The target is acyl carrier protein from Paenibacillus.

Target sequence: MLLMDVKKELGEVLSNGLASTQIQEELHDDTSLLRDIGLDSVQLIELVVAIEQRFGVAVFDDDLSPDLFDKYDRLCNYILNKVNAR

Starting minibinder: MEDAKLFRIGNHVHLLELRRENGRYVVEANQFRVTPEGRAEPVEQLVREEYDTEEEAELAFRLHVRYLRSLA

Here is the predicted structure of the unmutated complex.
Amino acid sequence: MLLMDVKKELGEVLSNGLASTQIQEELHDDTSLLRDIGLDSVQLIELVVAIEQRFGVAVFDDDLSPDLFDKYDRLCNYILNKVNAR
Amino acid sequence: MEDAKLFRIGNHVHLLELRRENGRYVVEANQFRVTPEGRAEPVEQLVREEYDTEEEAELAFRLHVRYLRSLA
Repeated sequence: MLLMDVKKELGEVLSNGLASTQIQEELHDDTSLLRDIGLDSVQLIELVVAIEQRFGVAVFDDDLSPDLFDKYDRLCNYILNKVNAR
Repeated sequence: MEDAKLFRIGNHVHLLELRRENGRYVVEANQFRVTPEGRAEPVEQLVREEYDTEEEAELAFRLHVRYLRSLA
């Protein structure tokens, strides 16, 4: 799986895969999901669950921090690494 | 949100947060259940503490991290 594929798939999760929010803004490599998009606590949990379901990876087994959501590129690289380590 | 950690403990998800609120700092731990549809539903607030300084709140946050990690 390529990084570009992850960026496309995660963008789809954010735009229509979250139960409580639809993110319609363009997502750039430097977009902060916490500060620029403004996800709250419930949305953050739902995003993690959606990532696990869409990519088939285990995210909750990690010690997650807000730094992971500070840049779109960083989150996408995290997901890519989890997918490739399966 | 200044800092946060997620923990899977039993059948629930615990979210520990450090937030700035009206010039003070708040540490909260909230328990959630995730539905089959992927919705996070609140179950219980386990911790709510307020501090005058970020340093005090960060210390409290790290102590709660240690406790929750021991349960996960």

Every structure and outcome here reflects how a prediction model sees the interface, and none was measured in a lab.

Trial 1 makes R39V/A40G/R69N in the binder. On strand 4, R39 rests against target A19, while A40 sits on target I45 and E46 and hydrogen-bonds to E46 through its backbone. R69, in the binder's helix, has no consistent partner. Predicted affinity falls sharply, and the variant cannot be placed reliably on the target. Glycine may loosen the strand and give up packing, but the other mutations could share the blame.

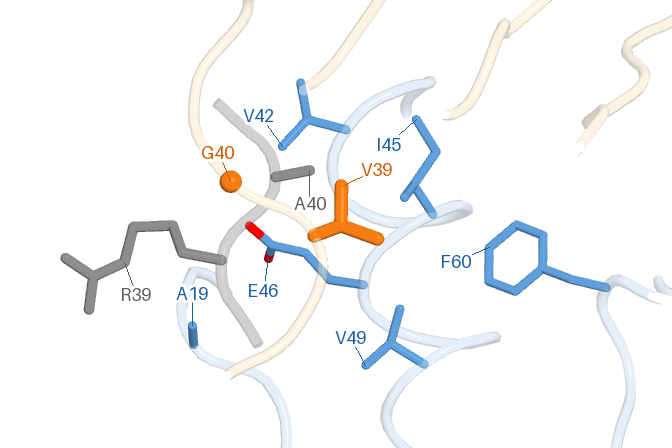
A40G and R39V overlaid on the earlier pose near target A19, I45 and E46, with old side chains gray, new ones orange and target residues blue. Dashes in these pictures mark polar contacts in a single prediction; the text follows the consensus of the predictions, so the two can differ.

Trial 2 is E2I, early in strand 1, where the glutamate only grazes target P66. The mutation is predicted to be neutral. Isoleucine makes the same glancing contact, so it probably buries little of its hydrophobic surface.

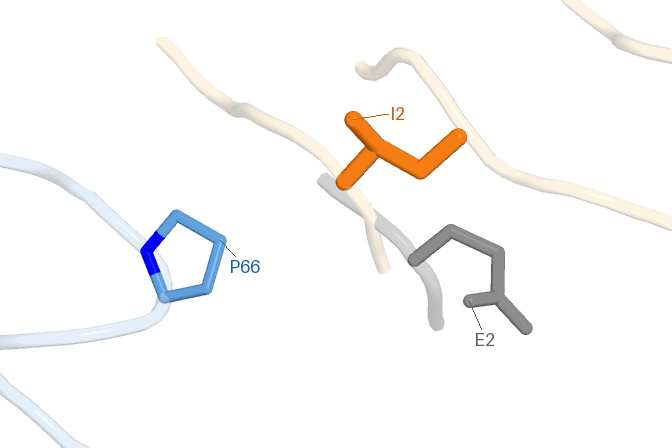
E2I beside target P66.

Trial 3, L6Q, replaces a strand 1 leucine nestled among target I45, V48, F60 and L64. It ranks far worse, with no dependable binding mode. The likely cause is a polar amide in a hydrophobic patch that offers little to satisfy its hydrogen bonds.

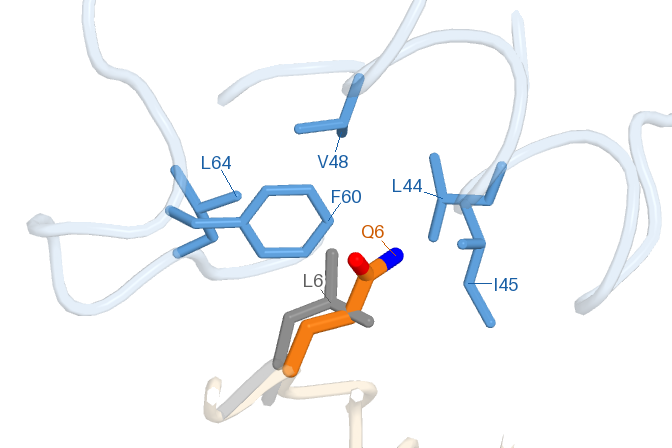
L6Q overlaid on the earlier pose among target I45, V48, F60 and L64.

Trial 4 combines L6A/R8F/L15I. Binder L6 occupies that same patch, R8 forms a salt bridge with target E52 and leans on F60, and L15 on strand 2 covers target S41 and I45. The set is expected to hurt badly, and no convincing complex emerges. Lost bulk at position 6, lost charge at 8 and altered branching at 15 are all plausible causes.

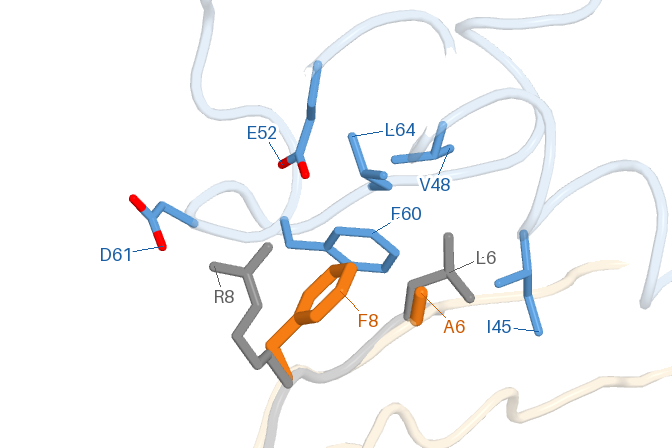
L6A and R8F overlaid on the earlier pose near target I45, V48, E52 and F60.

Trial 5 tries K5R on strand 1, where the lysine lies against target D63. Predicted affinity hardly moves. The arginine only brushes target S65, which suggests that the side chain's contact with D63 is dispensable.

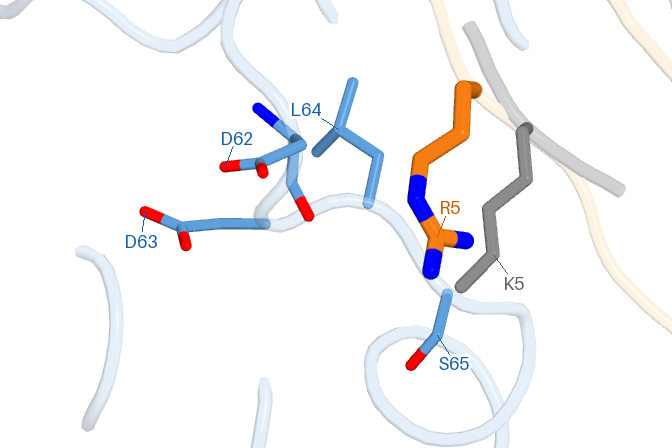
K5R alongside target D62, D63, L64 and S65.

Trial 6 is A4L, at a strand 1 alanine that just reaches target L64, S65 and P66. Predicted affinity rises, and this variant replaces the starting sequence as the working design. Leucine settles against target S65 and P66, probably filling space that a methyl group leaves open. The strand also seems to adjust: binder R8 gains a hydrogen bond to the backbone of target V59, while binder L6 loses its packing against target F60.

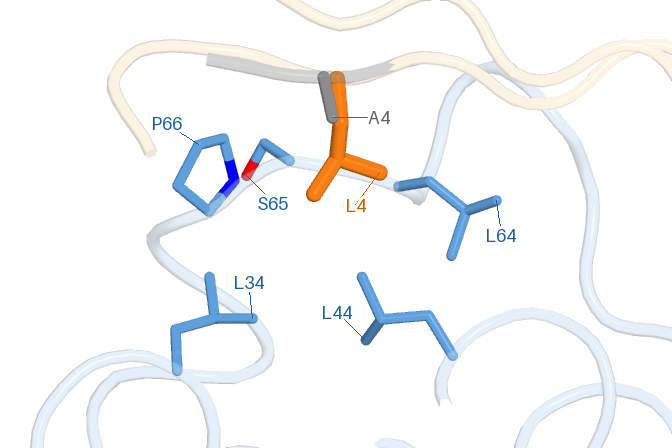
A4L with target L34, L44, S65 and P66.

Trial 7 introduces R8Q/L15M/E17Q. Binder R8 now pairs with target E52 and D61 and bonds to the V59 backbone. On strand 2, L15 covers target S41 and I45, and E17 hydrogen-bonds to S41. The combination is predicted to be strongly deleterious. M15 keeps the leucine's partners, but Q8 merely rests on target F60 and Q17 scarcely reaches S41. The lost salt bridges and hydrogen bonds are the likeliest explanation, though no mutation is tested separately.

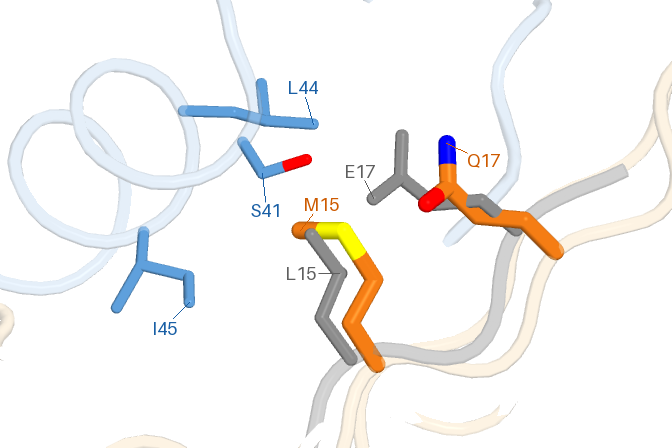
L15M and E17Q facing target S41, L44 and I45.

In trial 8, L6E/L15F/A40L, the old L6 touches target L64, L15 meets target S41 and I45, and A40 fits against target V42, I45 and E46, with its backbone bond to E46. Predicted affinity falls steeply, leaving no trustworthy docked arrangement. A charge in the hydrophobic patch is probably costly, and the larger side chains at 15 and 40 may crowd the target helix.

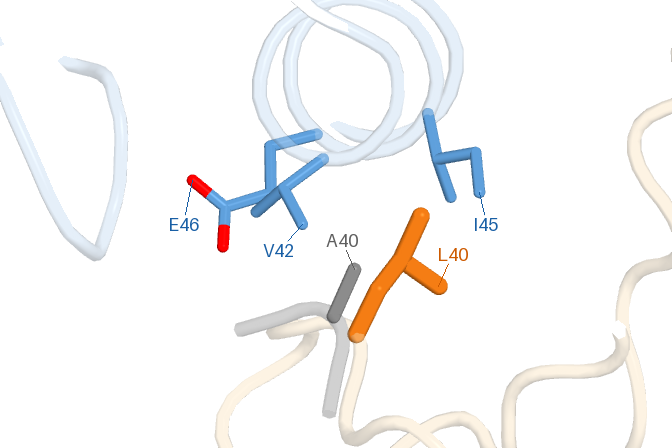
A40L overlaid on the earlier pose beside target V42, I45 and E46.

Trial 9, F7Y, adds a hydroxyl to a strand 1 ring that skims target D61. It ranks about level with the working design and is not kept. Tyrosine lies more fully against D61, binder D3 gains packing with target P66, and binder L6 with target I45. These extra contacts bring no clear predicted benefit.

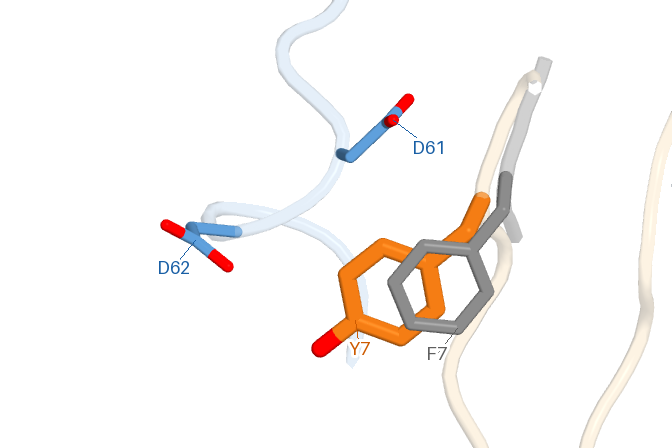
F7Y near target D61 and D62.

Trial 10 makes L4Q, replacing the leucine that sits on target S65 and P66. This is expected to hurt. Glutamine retains only P66. Binder K5 and R8 lose their hydrogen bonds to the backbones of target L64 and V59, and binder R69 loses a salt bridge with target D62. Packing does return between binder K5 and target D63, and between binder L6 and target I45 and F60. Leucine at position 4 may therefore seat the strand in a way that favors those polar bonds.

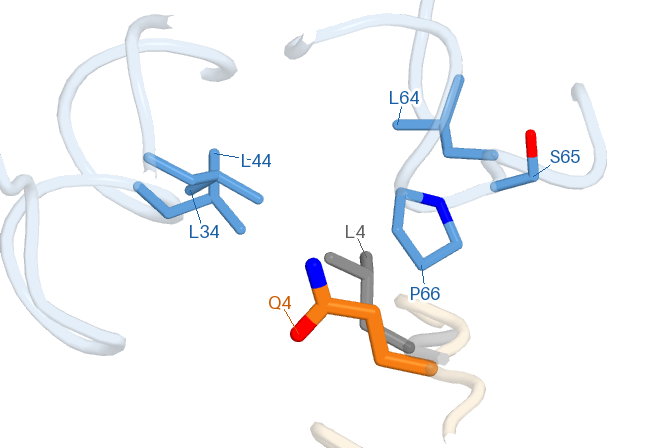
L4Q with target L64, S65 and P66.

Trial 11 is E2D/L4M/A40N. Binder E2 grazes target P66, L4 lies on target S65 and P66, and A40 is tucked against target V42, I45 and E46. The variant ranks far worse, and its position on the target is uncertain. Asparagine may be too large or polar for the alanine's spot, and methionine may fit less well than leucine, but their effects cannot be separated.

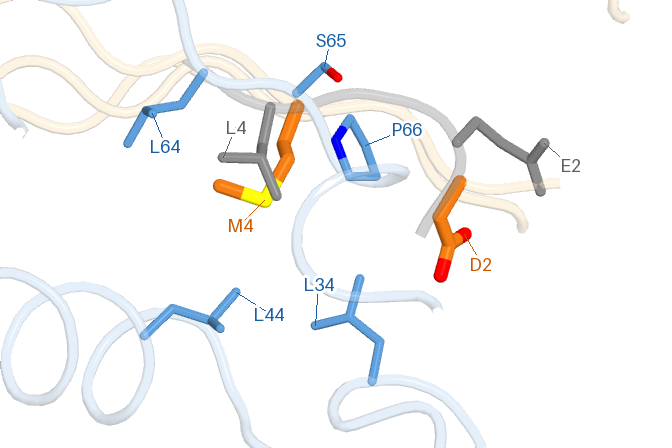
L4M and E2D near target L34, S65 and P66.

Trial 12 tests Q31E at a strand 3 position with no lasting target contact. Predicted affinity is essentially unchanged. The glutamate finds no partner either, presumably leaving its charge too far away to matter.

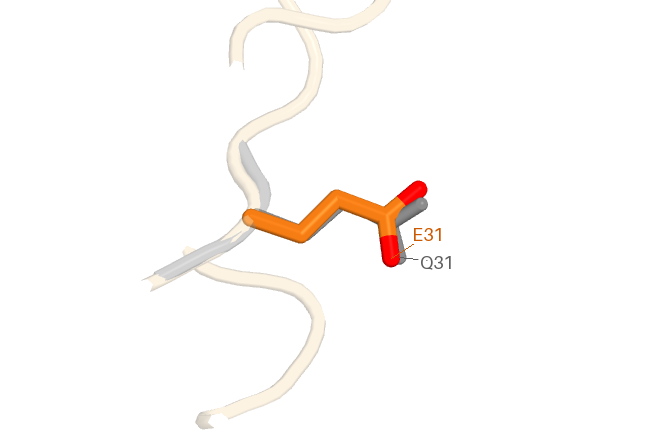
Q31E, with no target residue close enough to draw.

Trial 13, E37D, shortens a binder loop residue that lightly touches target A19. The change is predicted to be neutral. Aspartate no longer reaches the target consistently, so that touch probably contributes little.

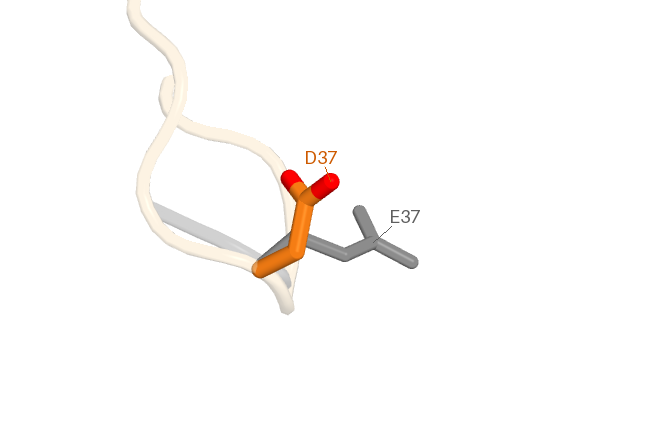
E37D, shown without any nearby target residue.

Trial 14 is D3G, removing a strand 1 side chain at a position that only skirts target P66. It is predicted to be beneficial and joins A4L in the working design. Glycine touches P66 just as lightly, so the contacts do not explain the gain. Removing a negative charge near an acidic target could help, as could extra backbone freedom next to binder L4.

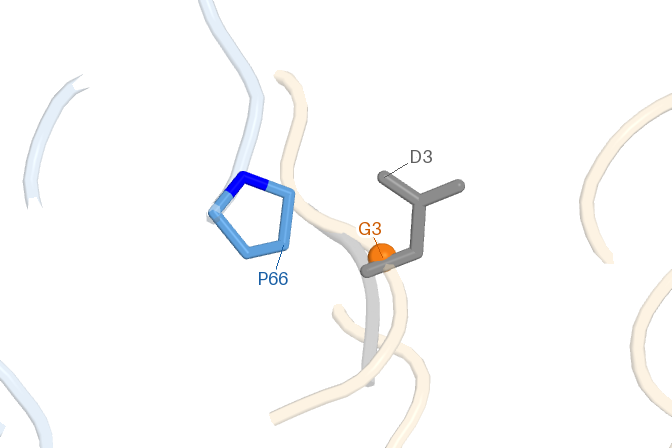
D3G next to target P66.

Trial 15 brings R8Y/F32V/R39Y. Binder R8 pairs with target E52, F32 on strand 3 covers target V42 and I45, and R39 has faint contact with target A19, S20 and E46. Predicted affinity drops a long way, and the model finds no reliable placement. Tyrosine cannot replace the salt bridge and valine offers less surface than phenylalanine, so either could contribute, as could the change at 39.

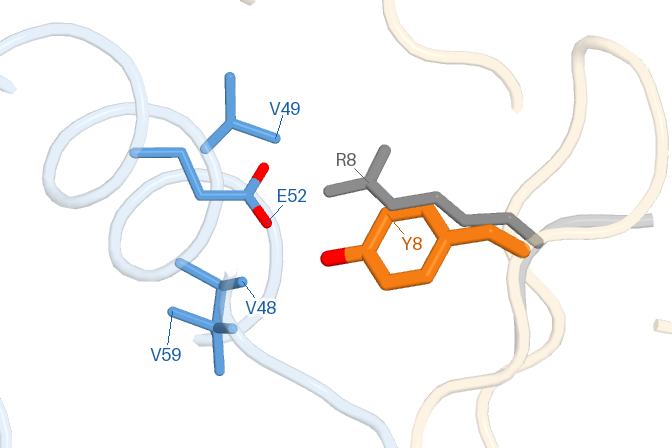
R8Y overlaid on the earlier pose near target V48, V49, E52 and V59.

Trial 16 makes F32Y alone, at the ring lying over target V42 and I45. It is expected neither to help nor to hurt, and the working design keeps phenylalanine. Tyrosine covers the same residues, suggesting that the ring does the work and the hydroxyl is tolerated.

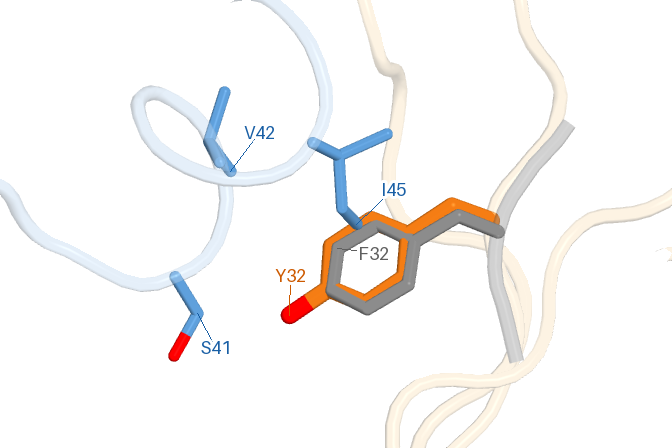
F32Y against target S41, V42 and I45.

Trial 17 combines R19F/F32Y/E41I. Binder F32 sits on target V42 and I45, while R19 on strand 2 and E41 on strand 4 have no regular target partners. The variant ranks better, and all three mutations enter the working design. Y32 keeps the ring's contacts, and neither F19 nor I41 engages the target, so the contacts offer no explanation. Since F32Y alone is neutral, the gain probably involves one or both of the others, perhaps because phenylalanine and isoleucine suit β-strands.

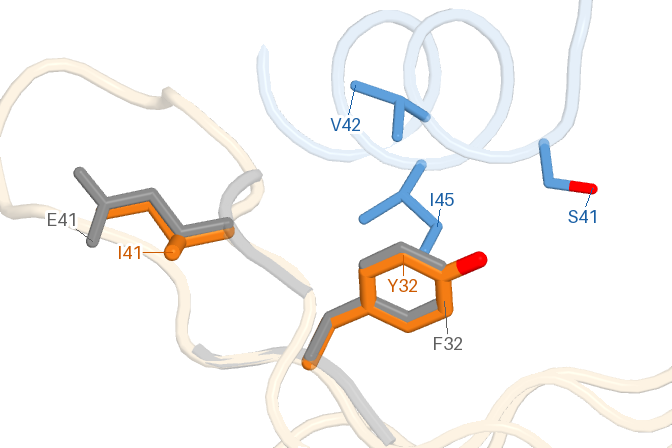
F32Y and E41I with target S41, V42 and I45.

Trial 18 is R20P, at a strand 2 arginine that makes no persistent contact with the target. Predicted affinity stays about where it was, and the mutation is not carried forward. Proline also stays clear of the target. It often disrupts strands, but the model appears to tolerate it here.

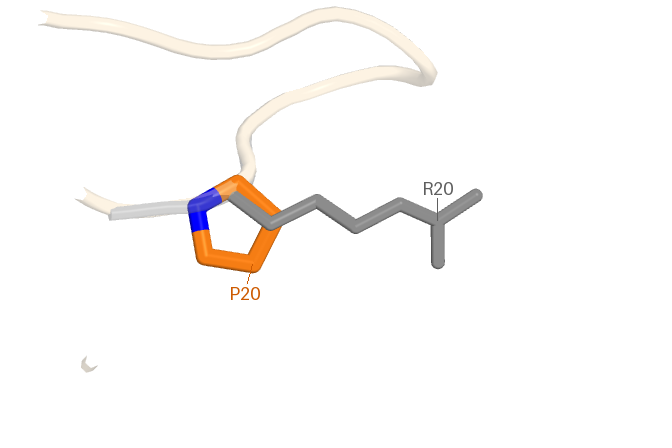
R20P, with no target residue within drawing range.

The best design overall comes from trial 17. It carries D3G/A4L/R19F/F32Y/E41I, ranks far better than the start and has a confidently predicted interface.

Final sequence: MEGLKLFRIGNHVHLLELFRENGRYVVEANQYRVTPEGRAIPVEQLVREEYDTEEEAELAFRLHVRYLRSLA

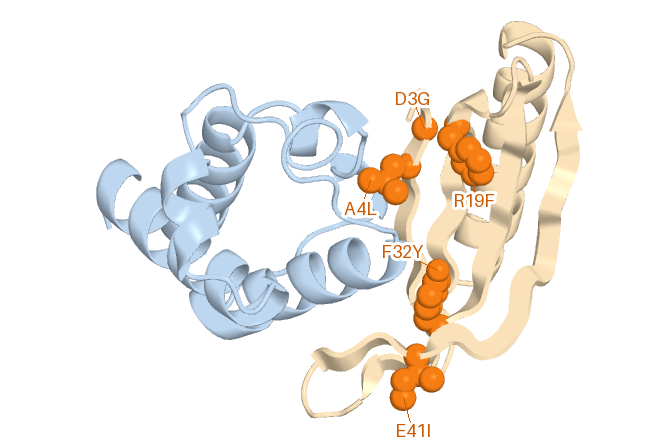
The final complex, with the target pale blue, the binder pale orange and side chains that differ from the start as orange spheres.

The predictions favor a binder that lays hydrophobic side chains from a β-sheet across target V42, I45, V48, V49 and L64. Binder L6, V13, L15, Y32, V34 and A40 supply that surface. The clearest evidence is for leucine at position 6 and at nearby position 4, which in the final model meets target L44, S65, P66 and F69. Either phenylalanine or tyrosine serves at 32. Leucine at 15 and alanine at 40 look prudent, although they were changed only in combinations, and V13 and V34 were never varied.

Around that core, the favored design complements the target's acidic residues: binder R8 pairs with target E52, R39 with target E46, and R69 with target D62. Binder K5 hydrogen-bonds to the target backbone at D61, D62 and L64, R8 does so at V59, and binder E17 bonds to target S41. Arginine at 8 appears worth keeping, since every combination that removes it ranks far worse.

The predictions argue against polar side chains at binder positions 4 and 6 and, more tentatively, against removing the interface arginines or changing the size of residue 40. Substitutions at the fringe are mostly neutral, though glycine at 3 and the set of F19, Y32 and I41 are favored for reasons the contacts do not reveal.